Client: The target is LptE, the outer membrane lipoprotein of the lipopolysaccharide export system, from Alphaproteobacteria.

Target sequence: MWSSDRRTLLAGLAALPLAACGFTPVYAPDGPGTAMRGRVAYRAPDTPEGFRLRAQLENRLGRVEQGDYLLTVRLDITEDALAISSAQDVNRYNVLGRADWTLTRPGGDTPVARGSVDTFTAYSASGTTVATRQAQGAARDRLAIALADLIVTELILAAP

Starting minibinder: IRLILYQLRQNSRQFREFLRQRRERREQQGGQPPPEQEEEDERREEQFQEMNQQLHALAQALAA

Predicted structure:
């Protein structure tokens, strides 16, 4: 199972430049993203991360009060603490997020599409308590934005 | 762009598995890991984080 991480990572990275020459822009007027723009209402958790995720979704796909679709998102954000027991040492925290999304039509509970995305980031716990809380907030904001961007991309790929 | 999403999912899956395995090793060792193992674990964490950031940046560049 464990091949050299360098070889596996390098092979994956080398393939990406060649793919860029053949891609279709998502923002094209007739692209899948355009078909959904301005037609989606959103429901997300009433948390700082939920508000940030919703704001990013609205930036990407537009906002309506009553749309052709309702996008509902559930968030699960956890932190993985590293070396906290070393009190005097600099610590890092991994922040992991998962978003489960469901696209429905108004009045219907049967999903038109559904999926899940996950990603992660990190912040440093070095410095004062105030600095650490600010770093944590920034990391959770970055995570919410990244999850929203992944949801948009999956919606674009799933649109007929 | 589908290849980039696949790589993001694989990197995220591998990262979560790495964290699980690290936690199990530390429990087996009684919470006192060898210094060389700690250095290797930190290096691998940085590699996962760096790859994740690069893939997200690439996905954003291609979507622009």

Consultant: All structures and binding outcomes here are computed predictions, not measurements.

Client: In the binder's first helix, Phe15 packs against the target's Asn94, Leu96 and Phe120. Is the F15W variant predicted to bind more strongly or more weakly than the starting design?

Consultant: More weakly. Trp15 keeps target Asn94 and Phe120 but trades Leu96 for Leu82, and neighbouring contacts rearrange. The larger ring probably fits this strand surface less well. The starting design remains the parent.

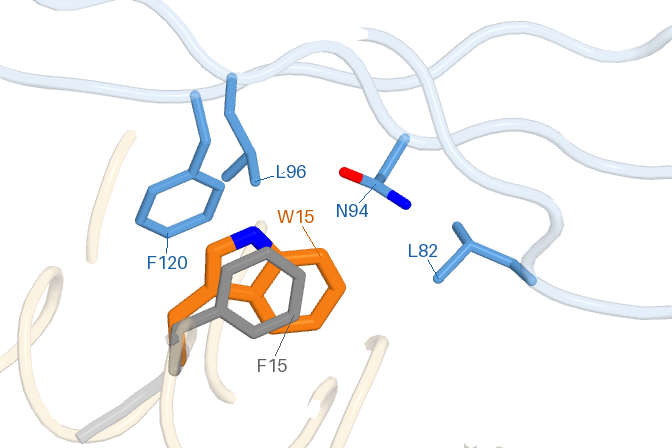
F15W with target Leu82, Asn94, Leu96 and Phe120; close-ups show the old side chain gray, the new one orange and target residues blue. Here and below, any dashes link polar atoms that lie close in one sampled model; the text counts only contacts that most of the models share.

Client: F15V replaces that same ring with a small branched side chain. Is modelled binding tighter or looser?

Consultant: Much looser, with no reliable bound arrangement. Valine is probably too short to span the three target residues.

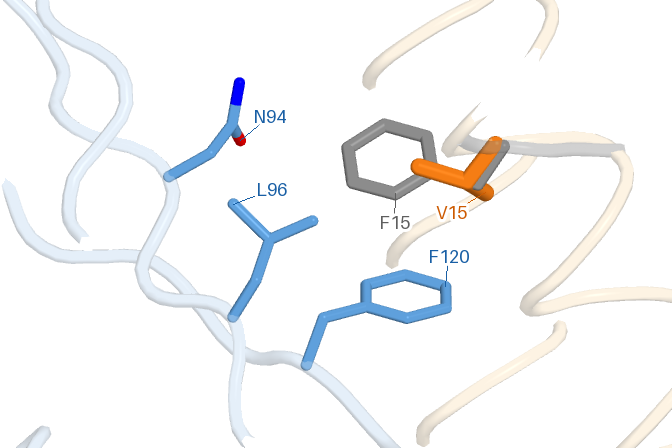
F15V laid onto the parent's pose, with target Asn94, Leu96 and Phe120.

Client: Binder Asn11 grazes target Phe120, and binder Arg22 forms a salt bridge with target Asp80. What is the expected outcome of N11F with R22H?

Consultant: Likely impaired. The binder shifts, with Phe11 packing on target Phe120 and His22 hydrogen-bonding to the backbone of target Leu82. The lost salt bridge may matter, but the edits cannot be separated.

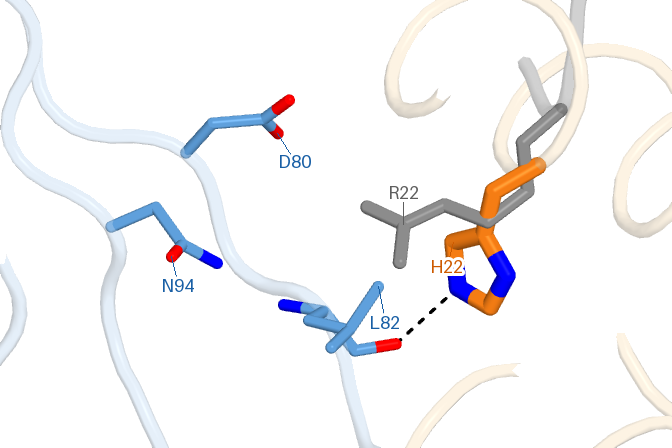
R22H with target Asp80, Leu82 and Asn94.

Client: Ala63, near the end of the binder's second helix, has no consistent target contact. Does A63T undermine what the parent does well?

Consultant: No, it is predicted to build on it, and this variant becomes the parent. Thr63 brushes target Arg60 and Thr153, while binder Arg16 gains a salt bridge with target Asp118. Threonine's hydroxyl and methyl may suit this partly polar edge, though such light contact hardly explains the gain.

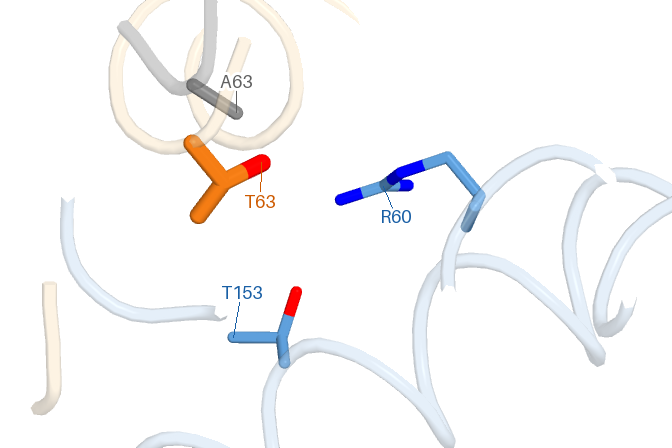
A63T with target Arg60 and Thr153.

Client: Leu19 in the binder's first helix rests on target Leu96. How does L19I fare in the predictions?

Consultant: About equally, so the parent stays. Ile19 keeps that contact and also reaches target Asp80. Either hydrophobic shape seems to serve.

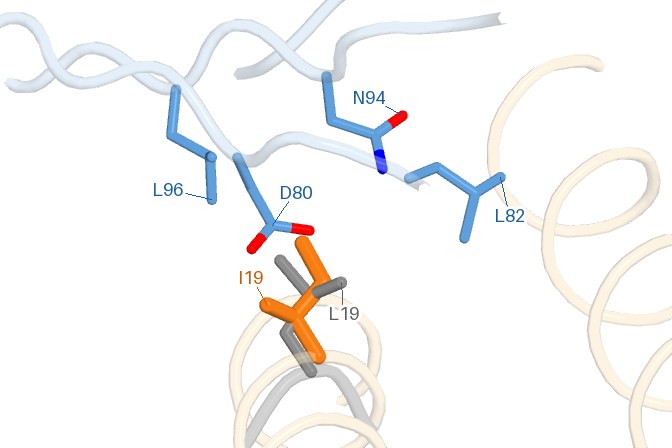
L19I with target Asp80, Leu82, Asn94 and Leu96.

Client: Gln60 in the binder's second helix only skims target Arg60 and Asp149. Is Q60L a stronger or weaker binder?

Consultant: Neither, it is predicted on par with the parent. Leu60 packs on target Asp149, and binder His56 and Thr63 gain contacts, but binder Arg16 loses its salt bridge. These changes may cancel.

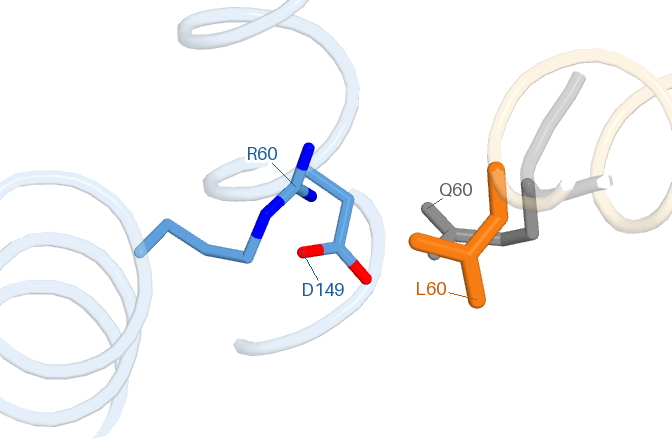
Q60L with target Arg60 and Asp149.

Client: And Q60K, putting a positive charge at that lightly touching position: tighter or looser?

Consultant: Neither, really, as modelled, and the parent stays. Lys60 forms a salt bridge with target Asp149. Perhaps the cost of shedding water, or repulsion from target Arg60, offsets it.

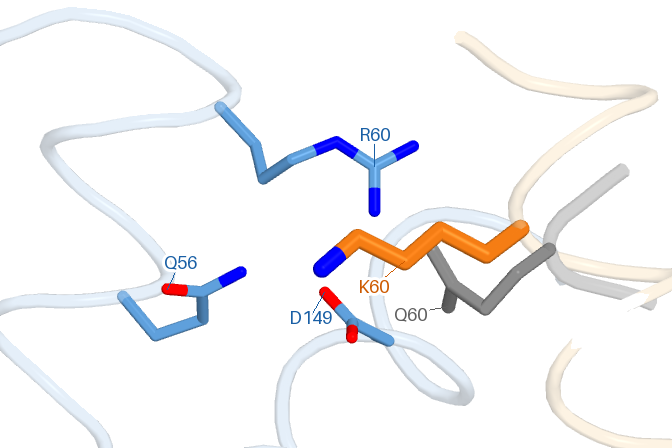
Q60K with target Gln56, Arg60 and Asp149.

Client: Binder Arg26 grazes target Ala81 and Leu82. Asn52, in the second helix, hydrogen-bonds to target Thr119 and the backbone of Phe120, and also packs on Phe120. What should I expect from R26L with N52V?

Consultant: Likely severely impaired binding, as no dependable complex emerges. Valine's side chain cannot make those hydrogen bonds, which makes N52V the likelier cause, though R26L may contribute.

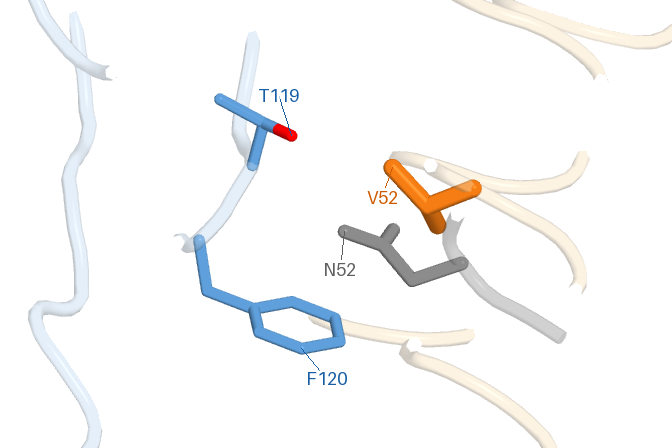
N52V with target Thr119 and Phe120.

Client: Does N52F alone, replacing that hydrogen-bonding amide with a ring, undermine the parent?

Consultant: Yes, predicted binding falls sharply. Phe52 packs on target Thr119 but loses both hydrogen bonds, and binder Gln49 loses its hold on target Thr121. This strand seems to need a compact polar partner.

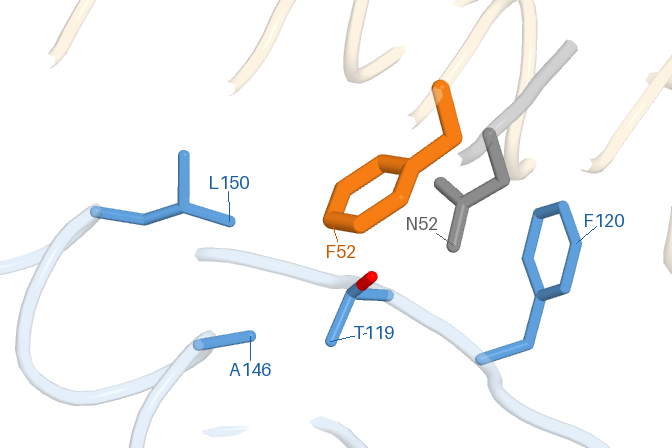
N52F with target Thr119, Phe120, Ala146 and Leu150.

Client: Early in the binder's first helix, Leu5 packs on target Thr153 and Leu8 brushes target Leu150. How does L5F with L8A fare?

Consultant: Far worse, by prediction. Phe5 spreads across target Leu150, Thr153 and Leu157, while Ala8 has no lasting contact. The ring may crowd the target helix, or alanine may leave a gap; the contacts don't settle it.

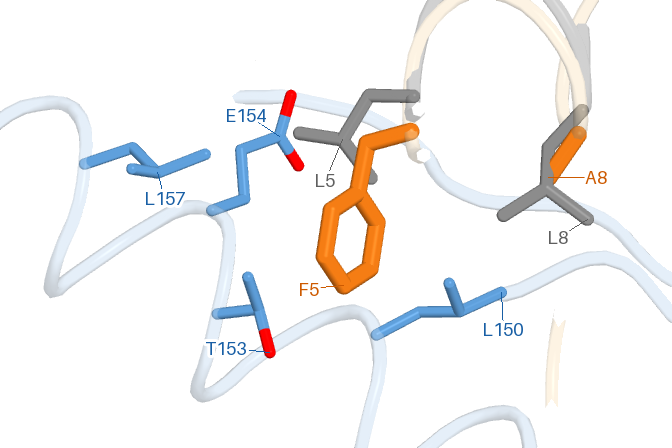
L5F and L8A with target Leu150, Thr153, Glu154 and Leu157.

Client: Glu46 in the binder's second helix pairs with target Arg92. Is E46F stronger or weaker?

Consultant: Neither, its predicted binding is about level, and the parent is kept. Phe46 makes no stable contact, so that salt bridge appears dispensable.

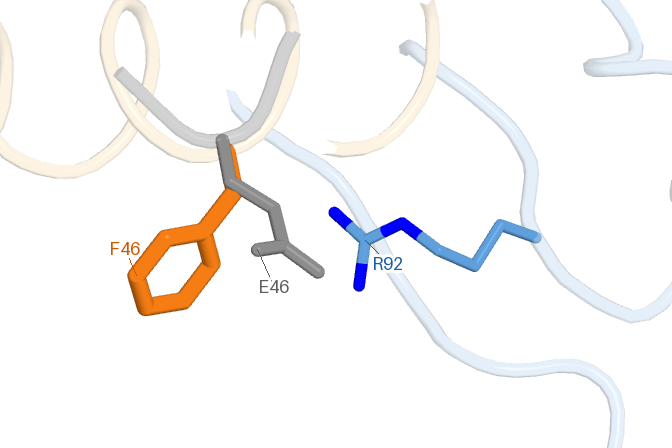
E46F with target Arg92.

Client: Binder Arg2 lies against target Leu157, while binder Glu38 has no regular contact. Tighter or looser after R2W with E38A?

Consultant: Looser, in the model. Neither new residue engages the target. Losing the packing from arginine's long side chain may be responsible, but an indirect effect of E38A remains possible.

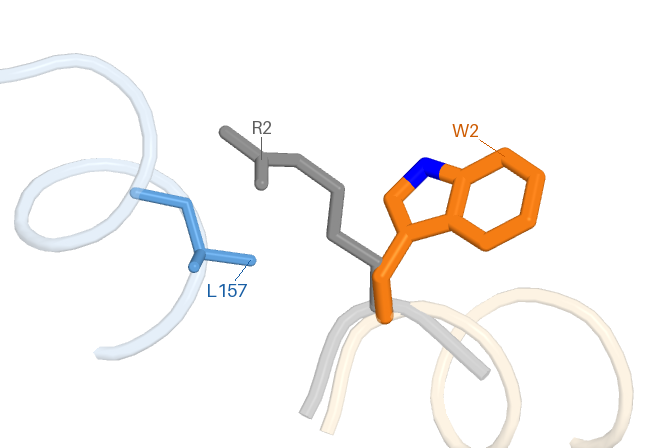
R2W with target Leu157.

Client: Binder Arg9 hydrogen-bonds to the backbone of target Ser116 and forms a salt bridge with target Glu154. What is expected from R9A together with E46K, which changes the partner of target Arg92?

Consultant: Likely impaired binding. Neither replacement holds a contact. Since E46F is tolerated, losing Arg9 is the more plausible cause, although Lys46 could also repel target Arg92.

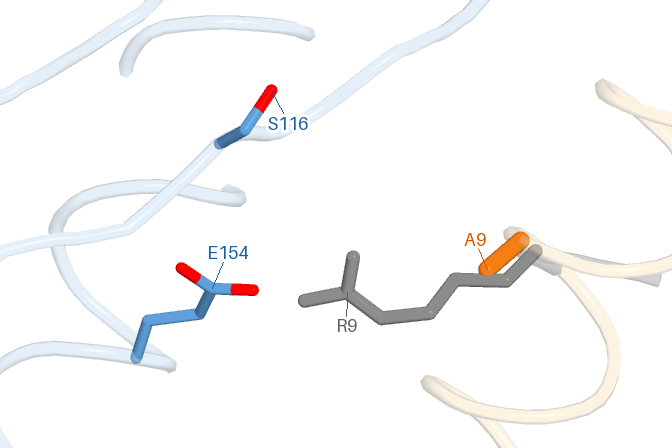
R9A with target Ser116 and Glu154.

Client: His56 in the binder's second helix hydrogen-bonds to target Thr119 and packs on it and Leu150. Does H56F undermine the parent?

Consultant: Yes, the predicted loss is large. Phe56 packs on target Ala146, Asp149 and Leu150 but leaves Thr119, and binder Arg16 loses its salt bridge. Histidine's ring nitrogens probably provide an anchor that packing cannot replace.

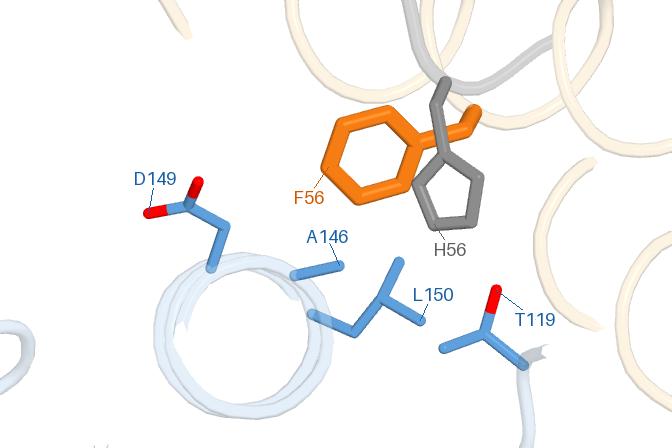
H56F with target Thr119, Ala146, Asp149 and Leu150.

Client: Binder Arg16 packs on target Leu96 and pairs with Asp118, while binder Asn52 hydrogen-bonds to target Thr119 and Phe120. How does R16K with N52H fare?

Consultant: Far worse in the prediction, which finds no convincing placement. Lysine keeps the charge and histidine stays polar, so reach and geometry probably matter too. Either edit could be responsible.

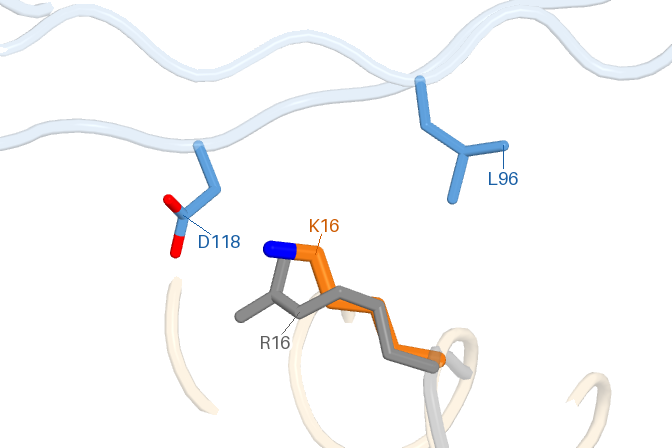
R16K with target Leu96 and Asp118.

Client: Now R2W is paired with F15I, changing the binder's contact with target Leu157 and its ring against target Asn94, Leu96 and Phe120. Stronger or weaker?

Consultant: Predicted much weaker, without a trustworthy docked structure. The resemblance to F15V suggests that isoleucine cannot stand in for the ring, though R2W may add to the loss.

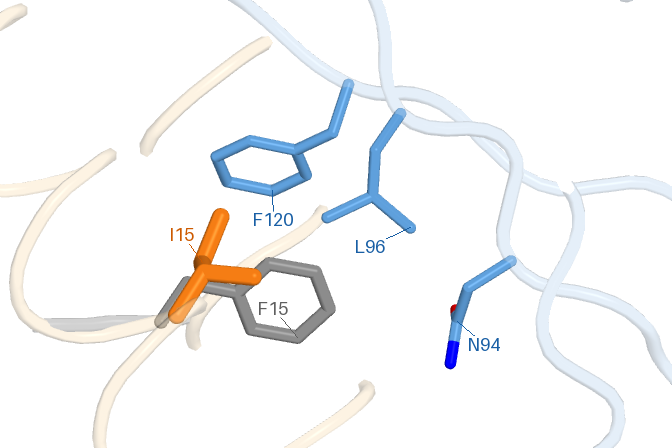
F15I laid onto the parent's pose, with target Asn94, Leu96 and Phe120.

Client: Gln49 in the binder's second helix hydrogen-bonds to target Asn94 and the Thr121 backbone, and packs on Phe120 and Thr121. Binder Gln60 skims target Arg60 and Asp149. Tighter or looser after Q49H with Q60Y?

Consultant: Tighter, as predicted, making this the new parent. His49 gives up the backbone bond but keeps the other contacts and adds target Ala122. Tyr60 packs on target Arg60 and Asp149. Rings with polar groups may suit these mixed surfaces, but neither edit is isolated. Binder His56 and Thr63 also gain contacts, though the same gains bring no clear benefit with Q60L or Q60K.

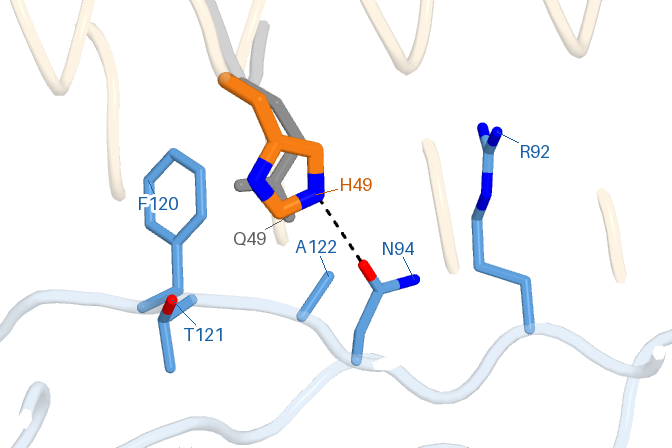
Q49H with target Arg92, Asn94, Phe120, Thr121 and Ala122.

Client: Which design is best overall?

Consultant: That last variant, carrying Q49H, Q60Y and A63T. It is predicted to bind far better than the starting design, with a confidently modelled interface.

Final sequence: IRLILYQLRQNSRQFREFLRQRRERREQQGGQPPPEQEEEDERREEQFHEMNQQLHALAYALTA

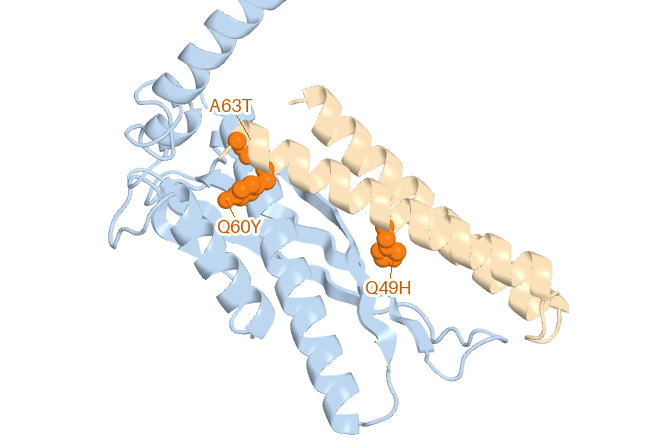
The final complex, with the target pale blue, the binder pale orange and side chains that differ from the start as orange spheres.

Client: What does this target want from a binder?

Consultant: The predictions favor a close fit to the target's strands. Binder Phe15 covers target Asn94, Leu96 and Phe120, while binder Asn52 and His56 supply hydrogen bonds around target Thr119. These have the clearest support from single edits.

Paired edits suggest, less firmly, keeping binder Arg9 and Arg16 opposite target Glu154 and Asp118, Arg22 near the target's Asp80 loop, and Arg2, Leu5 and Leu8 along the target helix. Thr63 is favored at the edge, as is the combination of His49 and Tyr60. Binder positions 19, 46 and 60 tolerate some variety.

The predictions argue against enlarging or shrinking binder Phe15, and against trading the hydrogen bonds at binder positions 52 and 56 for hydrophobic bulk. An extra contact, even a salt bridge, does not guarantee better predicted binding.